Q: The target is a Chloroflexota protein, the transcription regulator PadR C-terminal domain-containing protein: MSAVLGKLKQLEKYVTLTGGTSHDPVLELALGKLVSREAIQLERQKARLQAQLEIFEQQYGMNTDVFYARFEQGELGDKMDFIEWAATCEMVGNLEKQLAALGTEKSDLQ

The starting nanobody, numbered sequentially along its chain: QVQLVESGGGLVQAGGSLRLSCAASGLRFYLYTMGWFRQAPGKEREFVAAITSSGSTEYADSVKGRFTISRDNSKNTQYLQMNSLKPEDTAVYYCAAGVWRDPRDPSSAVYWGQGTQVTVSS

Co-folded model of the target and the binder:
């Protein structure tokens, strides 16, 4: 279990024991800032990877969805660019899942 | 779920050697550029070394000639051999995975390990 996950479980237990009515605005603000910071970092990473996908699409004249389907079926081989393109696709998908887990908009935290 | 698990950290005398390992799971390892970053207390995380899926390597100037990165795709594992260690190498070392057009930029890495402590005593 990660040290971060352990600390989150400790905080959850603490808040639960106080009846869920903690009036600690410092804790609430700090947690909100941490979630927002992580979401911003993930969005930056996703934007960089999406820009790389667009470069591959223009270089090869192929949409990424078409590329990935062909790559998965073995139709394109193991050229270095195709290996990088496939990994980039997988990482964008994973970042989208992580962003969804953090919530989608700032209003979800307010 | 992607996991990167570092091992091999510890306490060593200056001039000594350590070998770090990072075992990866939940990803298709051969597709990714693998790397090592480190963070000393009070400092920003800094690039150490990277190895692409094709085996090309890059190193920070401060470790060039002393550290060697390698990978074994059959074991889903990358390694960092650290020789001639100095006190300034003391840090938490993090395994990272991504696709790096600029491997020196930590924002290019998507997957991170929990880190392993390396302490070099004088």
């Amino acid at each position: 279990m990660s040290a971060v996950l352990g600390k989150l479980k400790q905080l959850e237990k603490y808040v639960t024991l106080t009846g869920g009515t903690s009036h600690d605005p410092v804790l609430e603000l700090a947690l909100g800032k941490l979630v927002s910071r992580e979401a911003i970092q993930l969005e930056r990473q996703k934007a960089r990877l999406q820009a790389q996908l667009e470069i591959f699409e223009q270089q090869y004249g192929m949409n990424t969805d078409v590329f990935y389907a062909r790559f998965e079926q073995g139709e394109l081989g193991d050229k270095m660019d195709f290996i990088e393109w496939a990994a980039t696709c997988e990482m964008v998908g994973n970042l989208e899942k992580q962003l969804a887990a953090l919530g989608t908009e700032k209003s979800d935290l307010q | 779920q992607v996991q990167l698990v570092e091992s091999g950290g510890g306490l060593v005398q200056a001039g000594g050697s350590l070998r770090l390992s990072c075992a990866a799971s939940g990803l298709r390892f051969y597709l990714y550029t693998m790397g090592w970053f480190r963070q000393a207390p009070g400092k920003e995380r800094e690039f150490v070394a990277a190895i692409t899926s094709s085996g090309s390597t890059e190193y920070a100037d401060s470790v060039k000639g002393r550290f060697t990165i390698s990978r074994d795709n059959s074991k889903n594992t990358q390694y960092l051999q650290m020789n001639s260690l100095k006190p300034e190498d003391t840090a938490v070392y993090y395994c990272a995975a991504g696709v790096w057009r600029d491997p020196r930029d930590p924002s290019s890495a998507v997957y991170w390990g929990q880190g392993t402590q390396v302490t070099v005593s004088s």

A: All structures and outcomes here are computed, with no affinity measurements behind them.

Q: The first mutant combines binder replacements T52S and V110Q. T52 has no lasting target contact, while V110, in CDR3, rests on target M91 and L95. What is the expected effect?

A: Binding is expected to improve. Q110 keeps M91 and hydrogen-bonds to target Q45, perhaps offsetting the bond that binder A109 loses there. S52 stays uninvolved. This mutant becomes the parent, the best design so far, on which replacements build until another surpasses it.

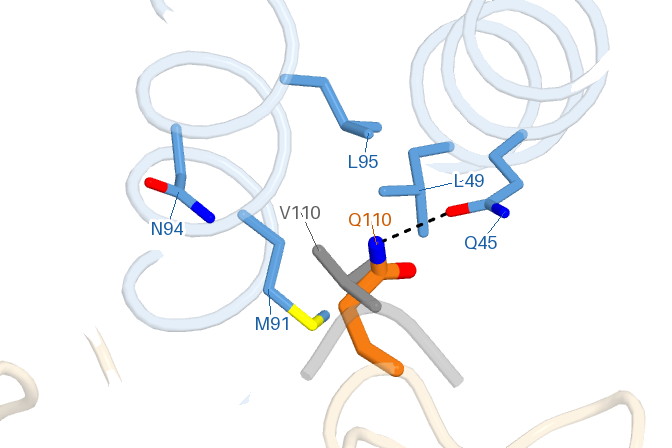
V110Q near target Q45, M91 and L95, with the old side chain gray, the new orange and target residues blue. Dashes in these pictures mark polar contacts in a single prediction; only those that persist from model to model count as bonds in the text.

Q: Binder Y32, in CDR1, lies on target A87 and M91 and hydrogen-bonds to E90. CDR2's S53 and S54 graze target M80, S53 also I83, and CDR3's V99 meets target E84 and M91. Do Y32F, S53I, S54N and V99I damage the interface?

A: Yes, predicted binding suffers badly. Both isoleucines add packing, but F32 lacks the hydroxyl that bonds to E90, a plausible cost.

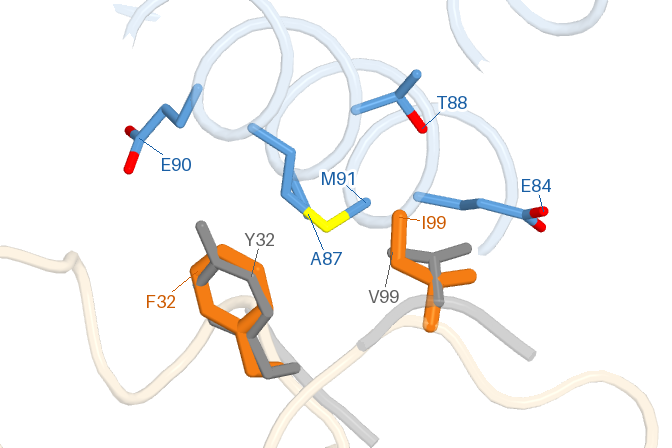
V99I and Y32F near target A87, E90 and M91.

Q: Binder R28 forms salt bridges with target E72 and E90 and a hydrogen bond with Y68, while S54 skims target M80. Would R28D with S54F disrupt binding?

A: Yes, severely in the prediction, which finds no reliable pose. Aspartate may be repelled by those glutamates, though F54 could contribute.

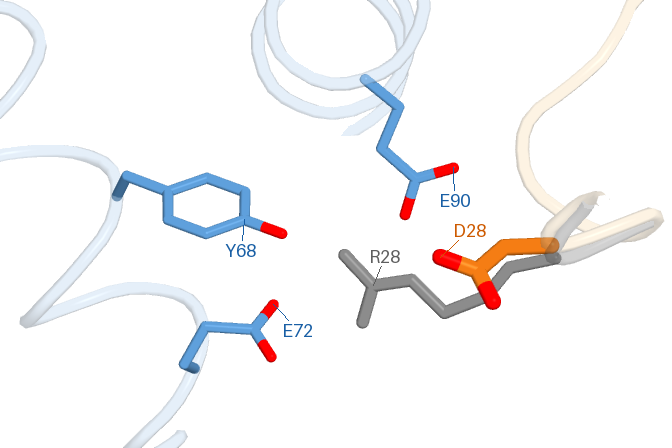
R28D on the parent's pose, near target Y68, E72 and E90.

Q: Binder L31 nestles among target F71, I83, A86 and A87, and G98 brushes target M91. Is binding preserved with L31F and G98Y?

A: No, predicted binding falls sharply, and the placement becomes uncertain. Tyrosine may not fit where glycine sat.

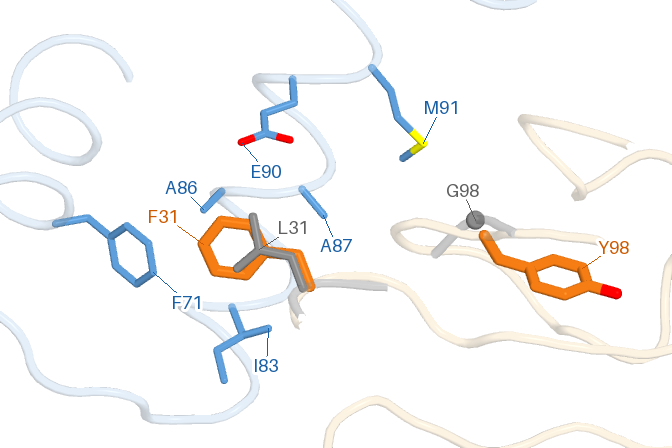
L31F and G98Y on the parent's pose, near target F71, I83 and M91.

Q: L31V changes that same leucine, and R101H replaces a CDR3 arginine hydrogen-bonded to target Q52. Does this mutant lose affinity?

A: Yes, predicted affinity drops steeply, with no convincing pose. Both side chains are shorter and may fall short of their partners.

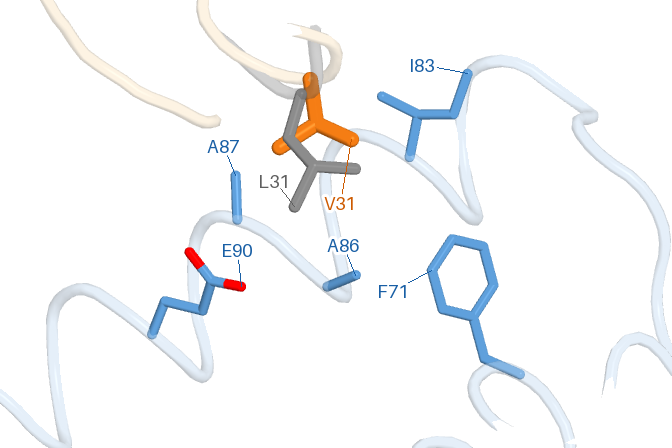
L31V on the parent's pose, near target F71, I83 and A86.

Q: Binder Y30 lightly touches target F71 and I83, and R101 bonds to target Q52. Classify binding with Y30F and R101S.

A: Greatly decreased, as modelled. F30 only grazes I83, S101 holds no contact, and binder Q110 loses its bond to target Q45. Losing arginine's reach may matter.

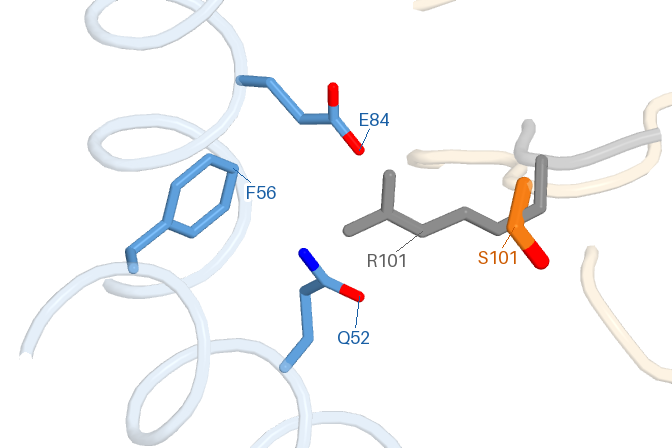
R101S near target Q52, F56 and E84.

Q: What should V99H with R101Q do, given that V99 sits against target E84 and M91, and R101 against Q52?

A: Binding is expected to weaken greatly, and no dependable pose emerges. Histidine may suit valine's largely nonpolar seat poorly, while glutamine removes a positive charge.

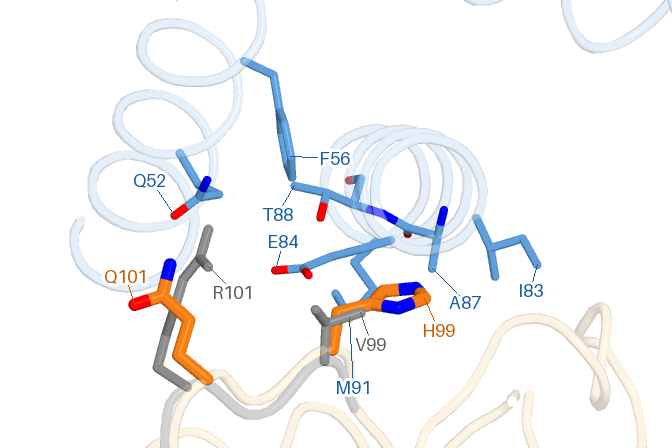
V99H and R101Q on the parent's pose, near target Q52, E84 and M91.

Q: Binder Y111 leans on target M91, which G98 just reaches. Do G98V and Y111N harm the interface?

A: Yes, binding likely suffers. V98 still only skims M91, while N111 trades that packing for a hydrogen bond to target N94, apparently a poor exchange. Binder Q110 also releases target Q45.

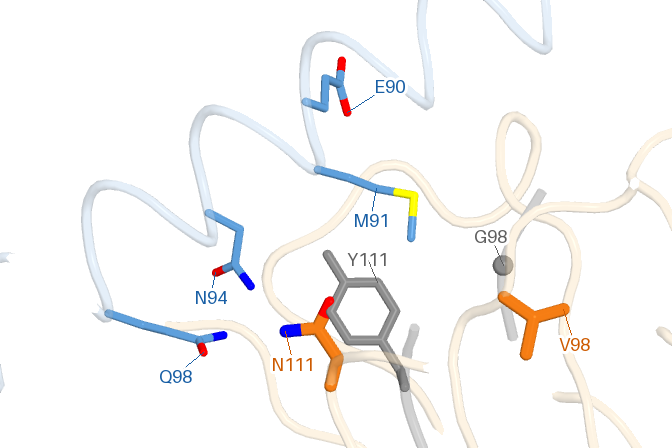
Y111N and G98V near target M91 and N94.

Q: Would L31H and S54M disrupt binding, with L31 in the target's F71 and I83 patch and S54 at the edge of M80?

A: Yes, predicted binding is heavily disrupted, without a trustworthy pose. Polar histidine is probably a poor match for that hydrophobic patch.

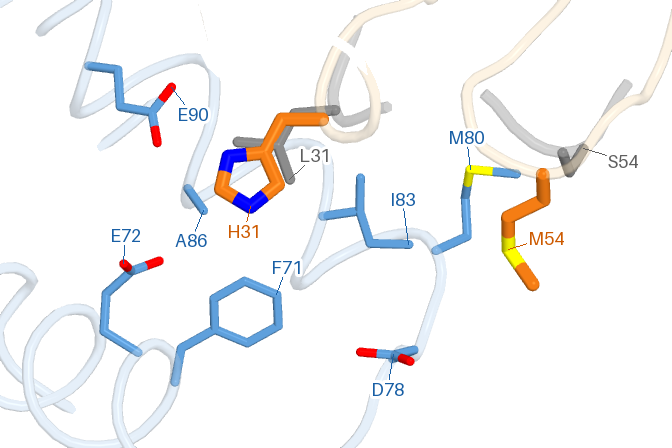
L31H and S54M near target F71, M80 and I83.

Q: Does binding survive L31W and Y111I, which replace the leucine on that patch and the tyrosine on target M91?

A: It is predicted to be reduced. W31 keeps leucine's partners and adds target Y68 and E90, so a large ring can fit. I111 retains M91. Binder V99 loses M91 and Q110 its bond to target Q45, which may outweigh the gains.

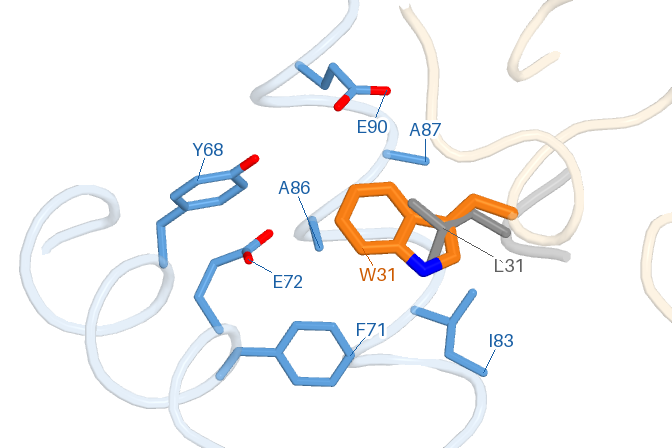
L31W near target Y68, F71, I83 and E90.

Q: Binder S108 has no regular partner, and Y111 contacts target M91. Does the S108D, Y111L mutant lose affinity?

A: No, it gains predicted affinity and becomes the parent. D108 forms a salt bridge and a backbone hydrogen bond with target R48, while L111 keeps M91. Binder V99 leaves M91 for target R48, L49 and A87. The charge pairing probably helps, though neither replacement is tested alone.

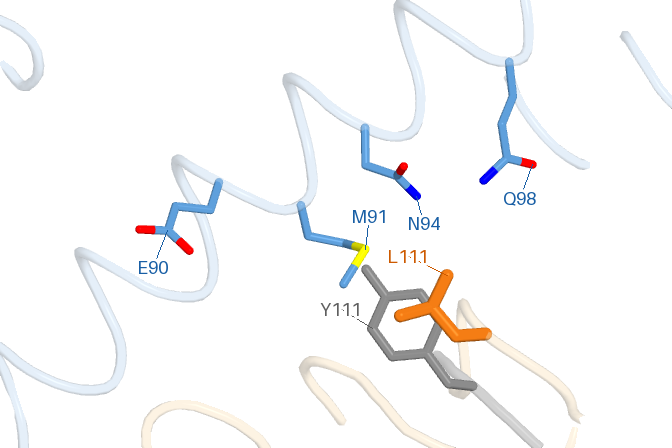
Y111L near target M91 and N94.

Q: Binder S53 grazes target M80 and I83, and L111 covers target M91. How would you classify binding with S53M and L111D?

A: Sharply decreased in the prediction, with no settled pose. A carboxylate against methionine is a likely liability.

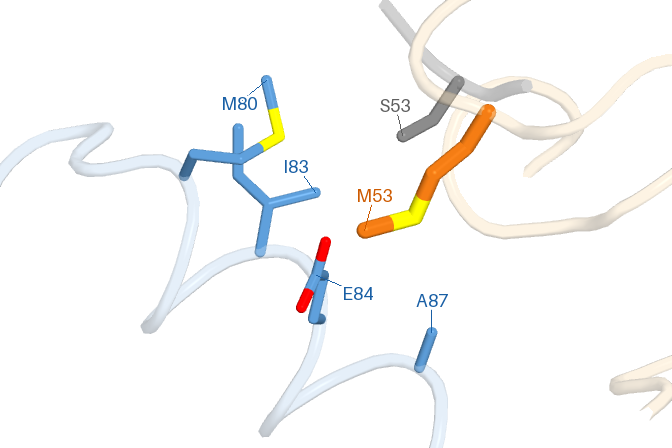
S53M near target M80 and I83.

Q: What is expected of L31M with Y32V? L31 occupies the target's F71 patch, and Y32 spans target A87, E90 and M91.

A: Much weaker predicted binding, and no clear placement. Valine cannot supply tyrosine's hydrogen bond to E90, though methionine's share is unknown.

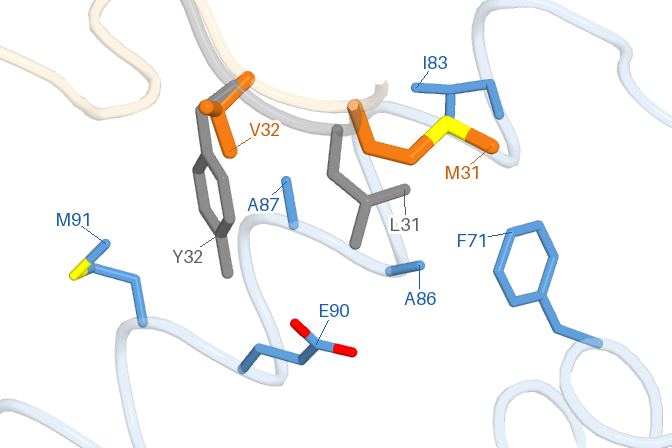
L31M and Y32V on the parent's pose, near target F71, E90 and M91.

Q: Binder Y32 bonds to target E90, V99 meets R48, L49 and A87, R101 sits near the like-charged R48, and L111 touches M91. Do Y32W, V99I, R101K and L111V damage the interface?

A: Yes, predicted binding collapses, leaving no credible pose. Each replacement keeps its broad chemistry, so shape or the missing hydroxyl may be responsible.

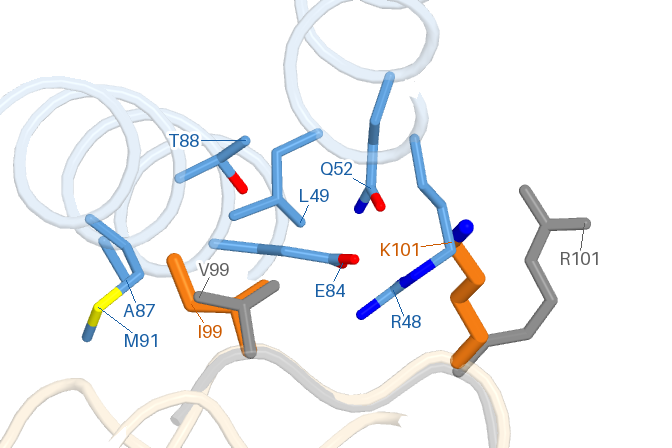
V99I and R101K on the parent's pose, near target R48, L49 and A87.

Q: With Y32 on target A87, E90 and M91, and S54 now resting on target M80, would Y32S and S54W upset binding?

A: Yes, drastically as modelled, and the pose is unresolved. Serine keeps a hydroxyl but probably lacks the ring's reach and packing. Tryptophan may also crowd M80.

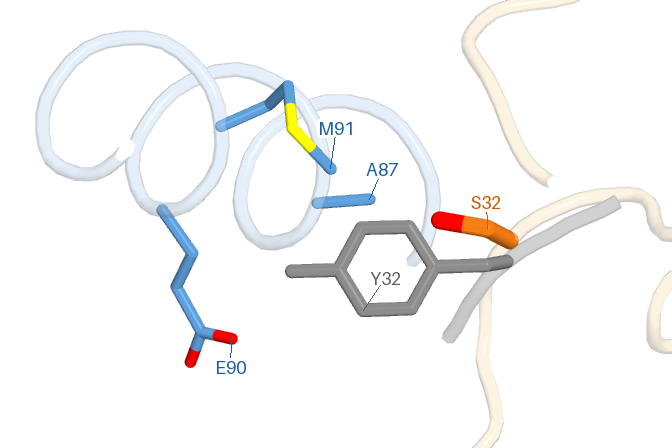
Y32S on the parent's pose, near target A87, E90 and M91.

Q: The backbones of binder S107 and A109 bond to target Q45, D108 pairs with R48, and S54 meets M80. Is binding preserved with S54M, S107Y, D108P and A109G?

A: No, predicted binding is reduced. M54 keeps M80 and Y107 lies against Q45 and R48, but P108 and G109 make only glancing contact. Losing the salt bridge and the hydrogen bonds to Q45 probably costs more than the packing returns.

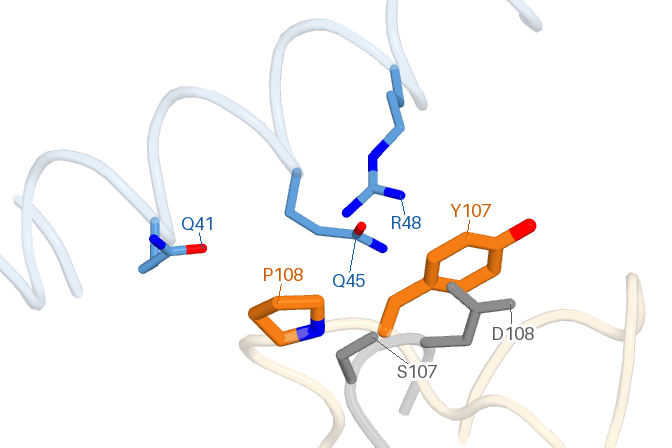
D108P and S107Y near target Q41, Q45 and R48, with the parent overlaid on the mutant's pose.

Q: Binder V99 contacts target R48, L49 and A87, and D108 bridges to R48. Do V99Q and D108T cost affinity?

A: Yes, the predicted loss is large, with no reliable pose. Threonine cannot form the salt bridge, and glutamine may be too polar for valine's seat.

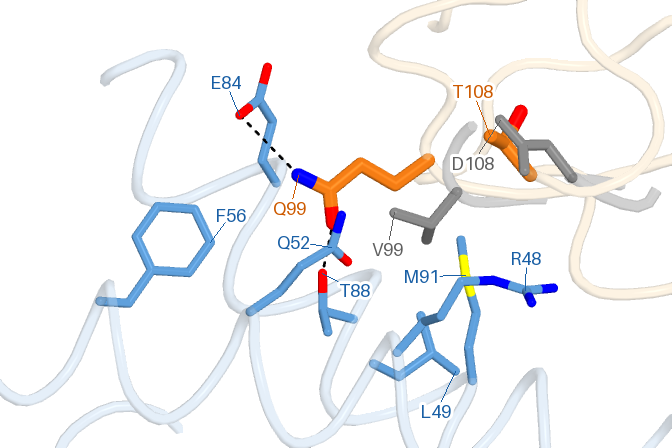
V99Q and D108T near target R48 and L49.

Q: Binder R28 engages target Y68, E72 and E90, while CDR3's W100, D102 and P103 have no lasting contacts. Classify binding with R28T, W100F, D102G and P103S.

A: Increased, by prediction, so these replacements are kept. T28 gives up the salt bridges but hydrogen-bonds to E90 through backbone and side chain. F100 settles on target R48 and L49, and binder R101 reaches target M80. G102 and S103 remain uninvolved but may let the loop adjust. Their separate contributions are unknown.

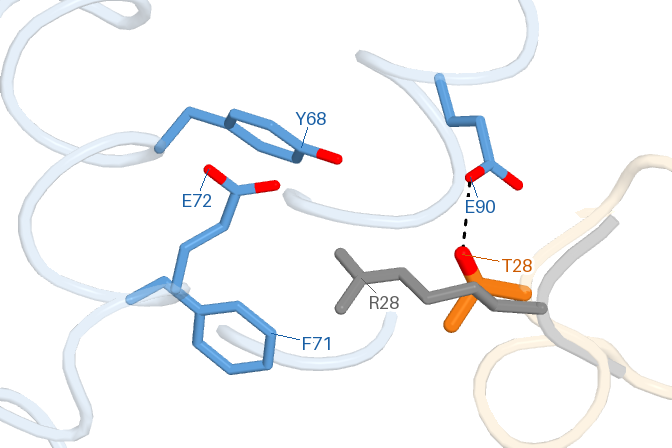
R28T near target Y68, E72 and E90.

Q: Which design is best overall?

A: This last mutant, predicted to bind far better than the start, with a confidently modelled interface. It carries R28T, T52S, W100F, D102G, P103S, S108D, V110Q and Y111L: QVQLVESGGGLVQAGGSLRLSCAASGLTFYLYTMGWFRQAPGKEREFVAAISSSGSTEYADSVKGRFTISRDNSKNTQYLQMNSLKPEDTAVYYCAAGVFRGSRDPSDAQLWGQGTQVTVSS

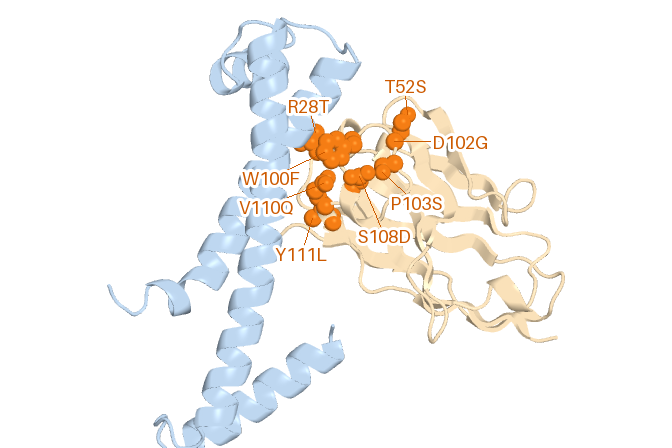
The final complex, target pale blue and binder pale orange, with side chains changed from the start as orange spheres.

Q: What does this target want from a binder?

A: The predictions favor hydrophobic packing on its helices, flanked by matched polar groups. In CDR1, that means leucine at 31 against target F71, I83, A86 and A87, and tyrosine at 32 to cover A87 and M91 while bonding to E90. Binder position 28 works with threonine or arginine engaging E90. In CDR2, small S54 suffices against target M80.

In CDR3, they favor V99 on target A87, T88 and M91, F100 on R48 and L49, and Q110 and L111 around M91. Binder D108 complements target R48, and R101 ends up in salt bridges with target D81 and E84.

They disfavor acid at binder 28, polar replacements at 31, 99 or 111, bulk at 98, and giving up Y32, R101 or D108. Because replacements always come in groups, these preferences are inferences, and added contacts alone do not ensure better predicted binding.